# Side-chain swaps in a minibinder against an acyl-CoA thioesterase

The target was an acyl-CoA thioesterase from the Bacteroidota/Chlorobiota group, and the binder was a helical miniprotein of 85 residues. All structures and binding effects here were computed and would need experiments to confirm them.

Target sequence: MFSIEKYISFHDCDPAGIMFFSRAFEIAHTAYEKFMHANDLGDYFGKRDVIIPLVHAEADYRKPLKPGDIVVAMVKLGEIKENSFRLTYNIYTTDNEIAVKVKTVHATVTKDGFKKCPVPADLQKALVKIEL

Starting design: SYAKEVQKYVRQIVKIADELKDLIRKITDPEKKKEAQRAFMRFVNEVLKQLDKAGSGDDYKELLKALKKIDEKKSYKAIMEIANR

The two are predicted to dock like this:
């Protein structure tokens, strides 16, 4: 399993003291980037003939996050398709309740021509490890 | 294609891992639960071993060969047996 920790700062929050909705996507993307680097897949961020654009993102907001909160974003595998995969990010409070659930869809395409291609083998290897 | 075959095996391994974790979570006897957790760790170690043998890069054939060596049904059966004692 892979996770990251995030401290919620005042500058992450609106004047009512509640985290901006967009910060959930920043937390999720940071978790995704760190997951990829931890599996020696950081070269997908500009050095490979295959690139992985994000084609969909959604969030379900269950509990407000406030300044001073410490959260854990846990990466989970949703689905692997021929030319795409889905990730879920459960953002937990310190009492182990889900405050936000983020879902993303990642397409695999050739850098030249931007054509759909199969999810590469090294990436599939890393995606299996998420659920172990 | 080899890529589609790999995806089929990956889905199976992920599904079985999820089912095994759920079965173990439901075991109430602490000694049975510990025995089942050891069986699950043997499964995890075998999966990681085979993935390490597959090497790096886009070699679907080598990854498929490694995934085919994982006997997930054996692990499922062993843990089911522990749970049902």

In the starting model, binder helix 1 lay against a target strand. Gln7 and Arg11 hydrogen-bonded to the target backbone from Ile80 to Glu82, while Val10 packed against target Ile80 and Val128. Farther along helix 1, Asp18 and Lys21 sat near target Glu131.

On binder helix 2, Val47, Leu48 and Leu51 covered a patch formed by target Lys125, Lys129 and Leu132. Asp58, in the following loop, and Tyr60 and Leu63, on helix 3, met the target between Pro118 and Asp122. This design served as the first lead.

## Trial 1: Glu31 to alanine

With alanine in place of binder Glu31, the complex was predicted to form about as readily as with the current lead. Neither residue made a lasting contact with the target from this spot on helix 2, which probably explains why the charge was dispensable. Glu31 was kept.

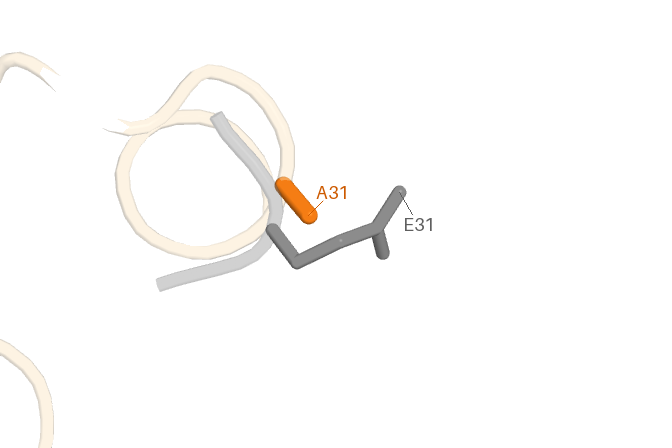
Alanine in place of Glu31, with no target residue near enough to draw; close-ups show the old side chain in gray, the new in orange and target residues in blue. Throughout, dashed lines are the polar contacts of just the one model drawn; the description keeps to bonds found in a majority of the models.

## Trial 2: Leu51 to alanine

Alanine in place of Leu51 rendered the binder far less potent in predicted binding. From helix 2, the leucine had packed against target Lys125 and Lys129, and its backbone had hydrogen-bonded to Lys125. The variant could not be placed reliably on the target. Lysine's long hydrocarbon stem offers a nonpolar surface, and alanine was probably too short to cover it. The swap was dropped.

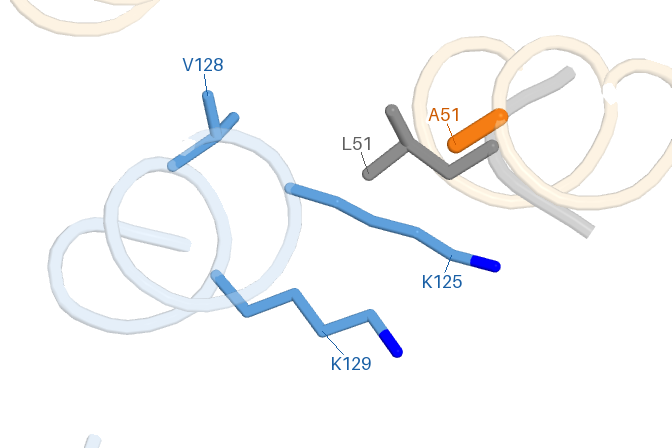
Alanine in place of Leu51, laid onto the earlier design's pose, with target Lys125, Val128 and Lys129.

## Trial 3: Tyr60 to proline

Were proline put in place of Tyr60, binding would probably be compromised, according to the model. This helix 3 tyrosine had hydrogen-bonded to the backbone of target Pro118 and Val119 and rested against Val119, Pro120 and Ala121. Proline has no hydrogen-bond donor, and the variant found no convincing position. This version of the interface may have leaned on those contacts, and Tyr60 stayed.

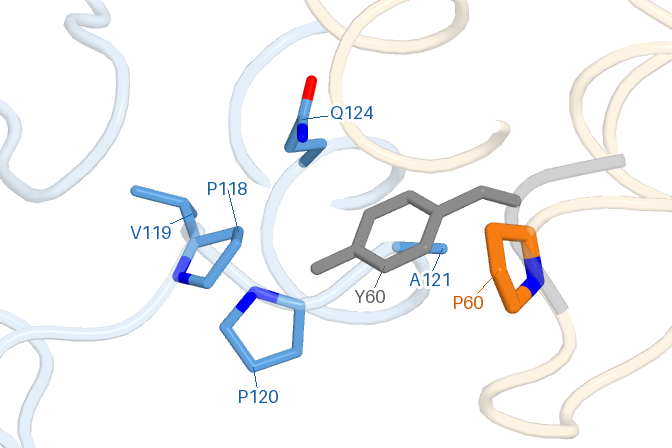
Proline in place of Tyr60, with target Pro118, Val119, Pro120, Ala121 and Gln124.

## Trial 4: Arg11 to aspartate

Aspartate in place of Arg11 greatly weakened predicted binding. The arginine, on helix 1, had hydrogen-bonded to the backbone of target Ile80, whereas the variant gave no dependable binding geometry. An exposed backbone carbonyl needs a donor, so a carboxylate, which normally only accepts hydrogen bonds, was plausibly a poor partner. The lead did not change.

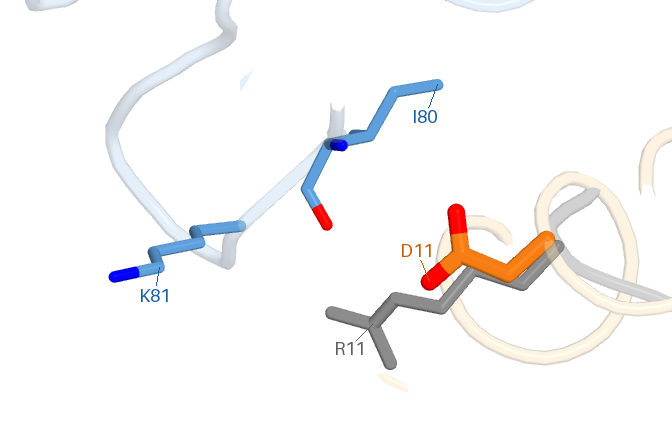
Aspartate in place of Arg11, laid onto the earlier design's pose, with target Ile80 and Lys81.

## Trial 5: Asp52 to arginine

Predicted affinity with arginine in place of Asp52 was sharply reduced. The aspartate, on helix 2, had only grazed target Lys125, and the variant's placement was uncertain. Bringing a positive charge toward that lysine may have been unfavorable, although so light a contact did not explain the size of the loss. Asp52 was retained.

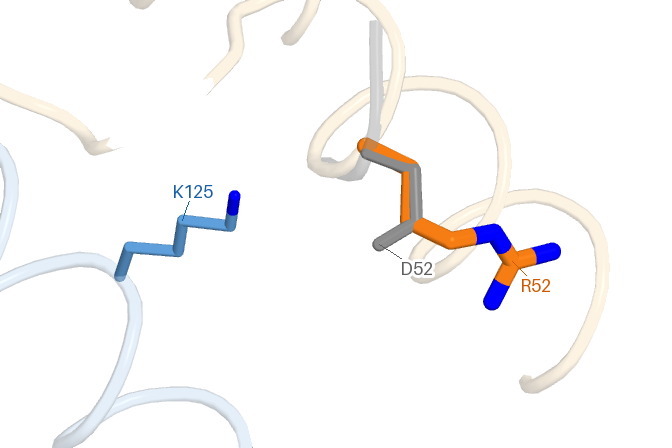
Arginine in place of Asp52, laid onto the earlier design's pose, with target Lys125.

## Trial 6: Gly57 to proline

Set against the current lead, proline in place of Gly57 was predicted to bind more weakly. The glycine, in the loop between helices 2 and 3, had just brushed target Ala121 and Asp122. No reliable arrangement emerged for the variant. Proline restricts the backbone far more than glycine and may have distorted the loop. The swap was set aside.

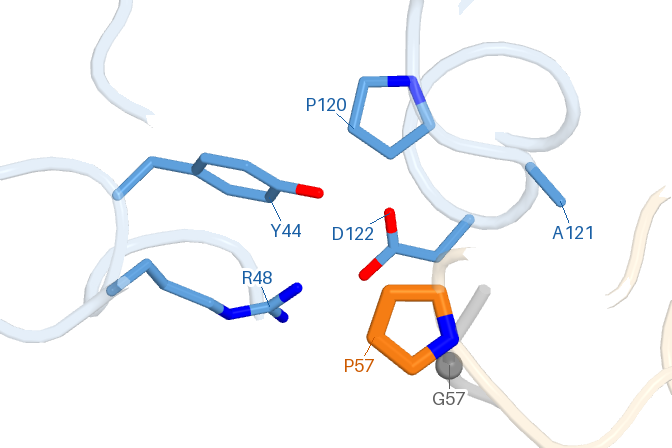
Proline in place of Gly57, with target Tyr44, Arg48, Pro120, Ala121 and Asp122.

## Trial 7: Leu63 to threonine

With threonine in place of Leu63, the complex was expected to form much less readily. The leucine had reached from helix 3 to pack against target Ala121, and without it the model could not seat the binder with confidence. Threonine is shorter, more polar and less suited to helices, any of which could have undermined this nonpolar contact. Leu63 stayed.

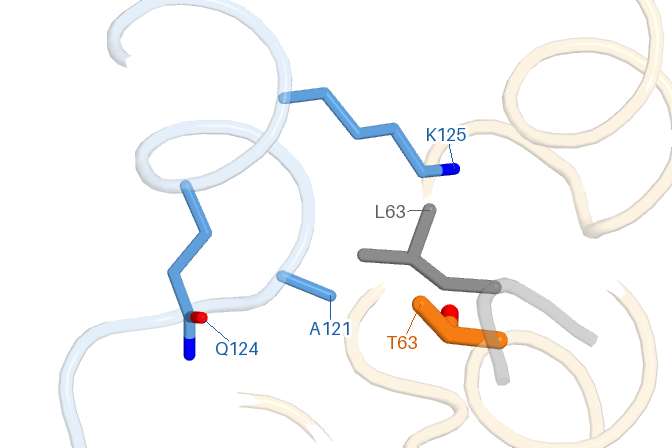
Threonine in place of Leu63, with target Ala121, Gln124 and Lys125.

## Trial 8: Leu51 to glutamate

Glutamate in place of Leu51 made the binder less potent in the prediction. The binder shifted to a different pose, in which Glu51 lay against target Ser9, Phe10 and His11. It hydrogen-bonded to the backbone of the latter two and to the His11 side chain.

Glutamate might have been expected to pair with target Lys125 and Lys129, leucine's former partners. Taken with the alanine result, the move suggested that this position needed nonpolar bulk instead. The lead kept its leucine.

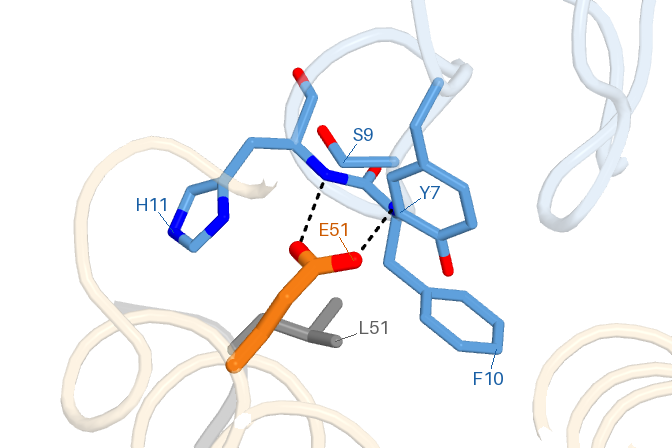
Glutamate in place of Leu51, with the old binder laid onto the new pose, beside target Tyr7, Ser9, Phe10 and His11.

## Trial 9: Asp18 to glutamate

If glutamate were put in place of Asp18, modelled binding would probably be severely compromised. The aspartate, on helix 1, already sat close to the like-charged target Glu131. The variant had no trustworthy pose, but a longer acid could have carried the negative charge closer still. It was not taken forward.

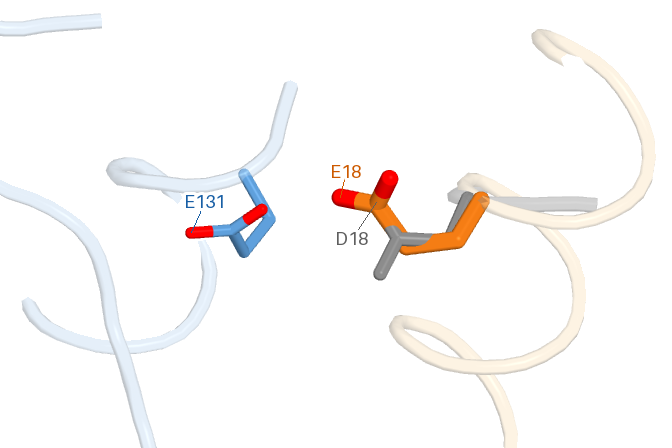
Glutamate in place of Asp18, laid onto the earlier design's pose, with target Glu131.

## Trial 10: Arg11 to asparagine

Asparagine in place of Arg11 strengthened predicted binding. It preserved the hydrogen bond to the backbone of target Ile80 and also packed against that residue. Unlike aspartate, asparagine has a side-chain donor, and its compactness may have let helix 1 settle more snugly than arginine allowed.

Binder Ile13 and Val14 gained packing against target Val128. Binder Gln7 traded its backbone hydrogen bond with target Lys81 for one with Ile80 and stopped packing against Glu82, while binder Tyr60 stopped packing against target Val119. This variant became the current lead.

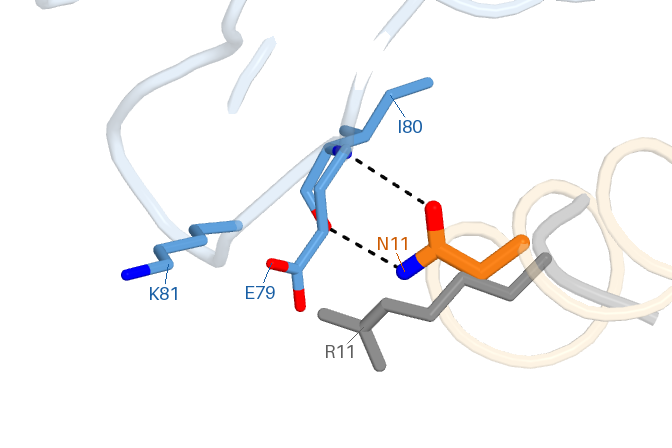
Asparagine in place of Arg11, with target Glu79, Ile80 and Lys81.

## Trial 11: Gln7 to isoleucine

Computed affinity with isoleucine in place of Gln7 was greatly reduced. Isoleucine packed against target Ile80, Lys81 and Glu82 but could not reproduce glutamine's hydrogen bonds to the Ile80 and Glu82 backbone. Along helix 1, Val6, Asn11 and Ile13 also lost their packing against target Gln124, Ile80 and Val128, respectively. The strand edge appeared to need a polar partner, so covering it was not enough. Gln7 was kept.

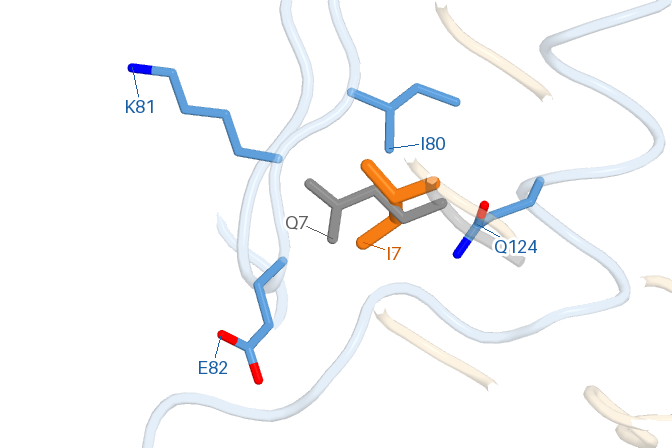
Isoleucine in place of Gln7, with target Ile80, Lys81, Glu82 and Gln124.

## Trial 12: Tyr60 to histidine

Compared with the current lead, histidine in place of Tyr60 gave far weaker predicted binding. In this lead, the tyrosine hydrogen-bonded to the backbone of target Val119 and packed against Pro120 and Ala121. The variant could not be positioned with any certainty. Another aromatic ring was evidently no guarantee of a fit, though the contacts did not reveal why. The swap was discarded.

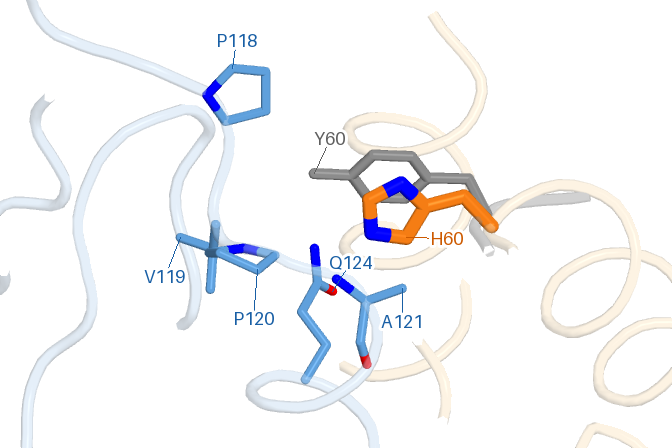
Histidine in place of Tyr60, laid onto the earlier design's pose, with target Pro118, Val119, Pro120, Ala121 and Gln124.

## Trial 13: Tyr60 to proline, alongside Asn11

With proline in place of Tyr60, the complex was now predicted to form about as readily as with the current lead. Proline kept only the packing against target Ala121, giving up the contacts with Val119 and Pro120.

The same swap had been harmful in the starting design, so Asn11 may have made the binder less dependent on the tyrosine. Since proline was tolerated here, lost tyrosine contacts alone could not explain the histidine result. With no gain, Tyr60 stayed.

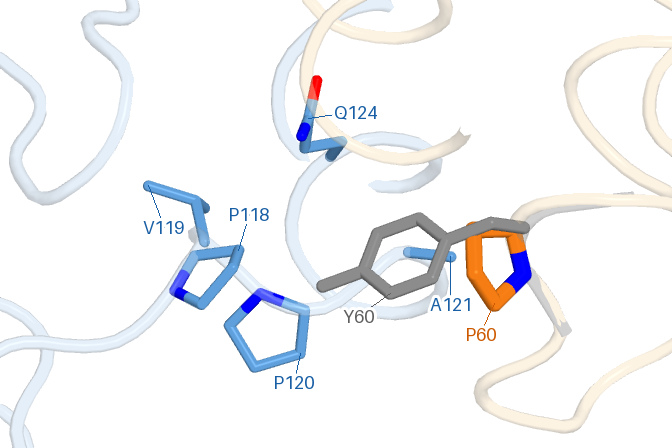
Proline in place of Tyr60, with target Pro118, Val119, Pro120, Ala121 and Gln124.

## Trial 14: Ala3 to arginine

Arginine in place of Ala3 left the binder much less potent in modelled binding. Near the start of helix 1, the alanine had made only glancing contact with target Pro118 and Gln124. The model settled on no clear placement for the variant. A long, charged side chain may have been hard to fit where a methyl group had sat. Ala3 was retained.

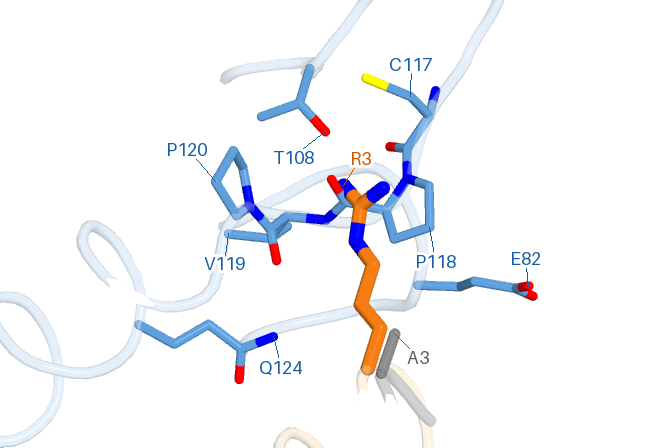
Arginine in place of Ala3, laid onto the earlier design's pose, with target Glu82, Thr108, Cys117, Pro118, Val119, Pro120 and Gln124.

## Trial 15: Asp18 to lysine

Were lysine put in place of Asp18, binding would probably be much improved, the model indicated. The swap removed the like-charge pairing with target Glu131. Lysine packed against that residue and hydrogen-bonded to the backbone of target Leu77. Together with the glutamate result, this suggested that the spot favored a long, positive donor over an acid.

Elsewhere, binder Asp58 gained a hydrogen bond to the backbone of target Asp122, and Tyr60 again packed against target Val119. Binder Val6 lost its packing with target Gln124. The variant, carrying Asn11 and Lys18, became the current lead.

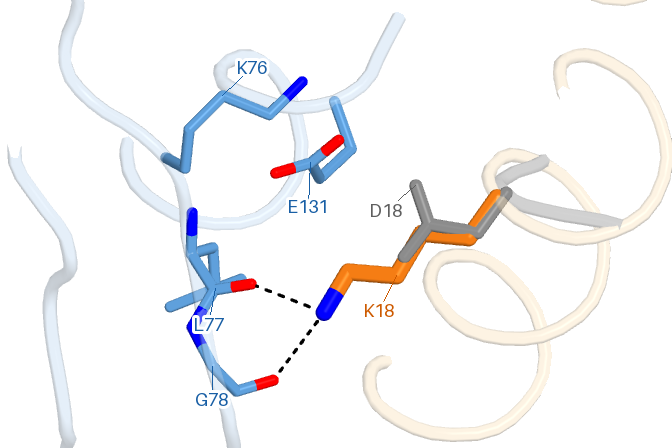
Lysine in place of Asp18, with target Lys76, Leu77, Gly78 and Glu131.

## Trial 16: Tyr60 to glutamine

Glutamine in place of Tyr60 weakened computed binding. It kept the hydrogen bond to the backbone of target Val119 and the contact with Ala121, but no longer packed against Val119 or Pro120. Binder Asp58 also lost its hydrogen bond to target Asp122. Preserving the Val119 bond was therefore not sufficient. The ring's packing may have helped in this lead, although proline had once managed without it. Tyr60 remained.

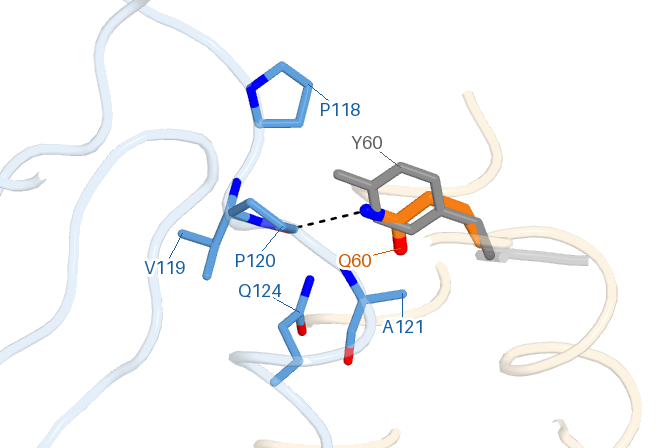
Glutamine in place of Tyr60, with target Pro118, Val119, Pro120, Ala121 and Gln124.

## Trial 17: Val10 to tryptophan

Expected affinity with tryptophan in place of Val10 was steeply reduced. Valine had packed against both target Ile80 and Val128. Tryptophan kept Val128 but left Ile80, instead touching and hydrogen-bonding to target Gln124.

Binder Ala3 and Ile13 lost their packing against target Pro118 and Val128, respectively. Binder Gln7 switched a backbone hydrogen bond from target Ile80 to Lys81 and gained packing against Glu82. The large ring seemed to have nudged helix 1 out of its close fit, and the swap was dropped.

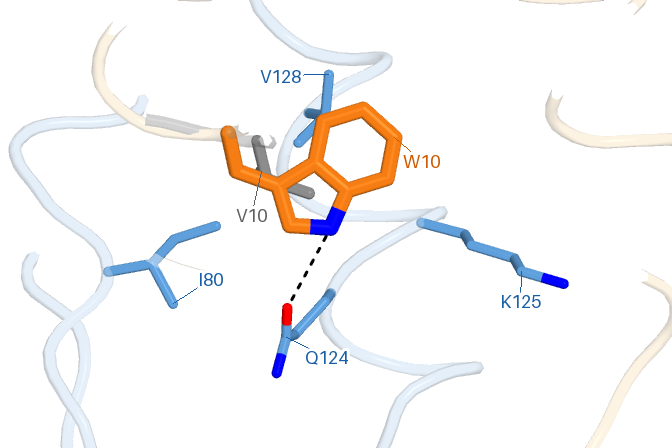
Tryptophan in place of Val10, with target Ile80, Gln124, Lys125 and Val128.

## Trial 18: Glu72 to threonine

Threonine in place of Glu72 was roughly equivalent to the current lead in predicted binding. Neither residue engaged the target consistently from helix 4. Binder Val6 regained contact with target Gln124 and binder Asp58 lost its hydrogen bond to target Asp122, with no clear net effect. The lead was unchanged.

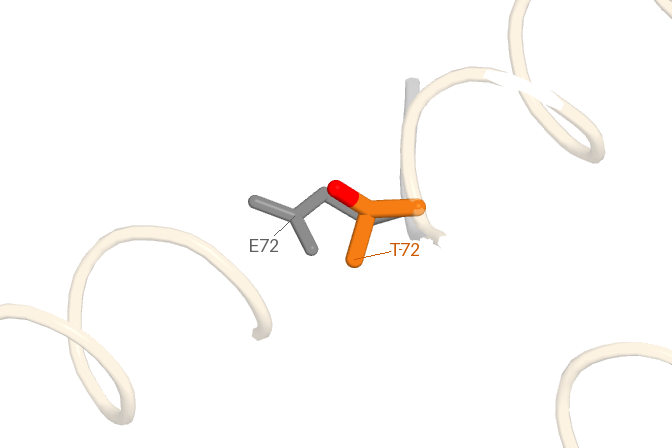
Threonine in place of Glu72, with no target residue near enough to draw.

## Trial 19: Asp59 to valine

With valine in place of Asp59, the complex was predicted to form far less readily. The aspartate, in the loop just before helix 3, had scarcely met target Ala121, and the variant yielded no credible pose. Target contacts did not account for the loss. Aspartate often caps the start of a helix, which valine cannot do, so the cause may have lain within the binder. Asp59 was kept.

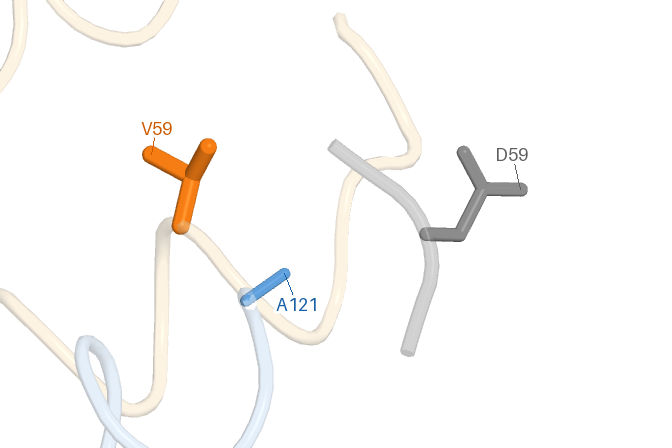
Valine in place of Asp59, laid onto the earlier design's pose, with target Ala121.

## The final design

The best design was the lead from trial 15, with asparagine in place of Arg11 and lysine in place of Asp18. It was predicted to bind far better than the starting design, with a confidently modelled interface.

Final sequence: SYAKEVQKYVNQIVKIAKELKDLIRKITDPEKKKEAQRAFMRFVNEVLKQLDKAGSGDDYKELLKALKKIDEKKSYKAIMEIANR

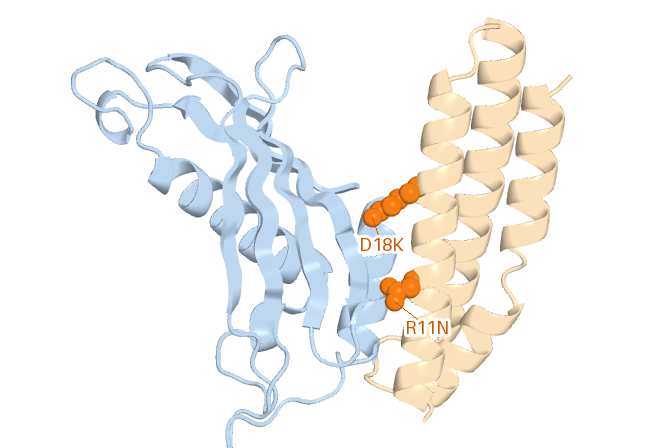
The whole final complex, with the target in pale blue, the binder in pale orange and the side chains that differ from the start as orange spheres.

## What this target wants from a binder

Along the target backbone from Leu77 to Glu82, the predictions favored hydrogen-bond donors on binder helix 1: glutamine at 7, asparagine at 11 and lysine at 18. They disfavored isoleucine at 7 and acids at 11 and 18. Positive charge suited the area around target Glu131, which formed a salt bridge with binder Lys21 in the final model.

For the nonpolar surface, the predictions favored a compact valine at binder position 10, spanning target Ile80 and Val128, and leucines at 51 and 63, against the target's lysine stems and Ala121. Binder Ile13, Val14, Val44, Val47 and Leu48 added packing but were not tested. Tyrosine was the safest choice at 60, where the one tolerated replacement depended on the rest of the design.

The predictions argued against bulk at binder positions 3 and 10, and against shorter or polar replacements for Leu51 and Leu63. Light contact did not make a position free to change, since the swaps at Asp52, Gly57 and Asp59 all lowered predicted binding. Positions 31 and 72, clear of the target, tolerated their swaps but offered no gain.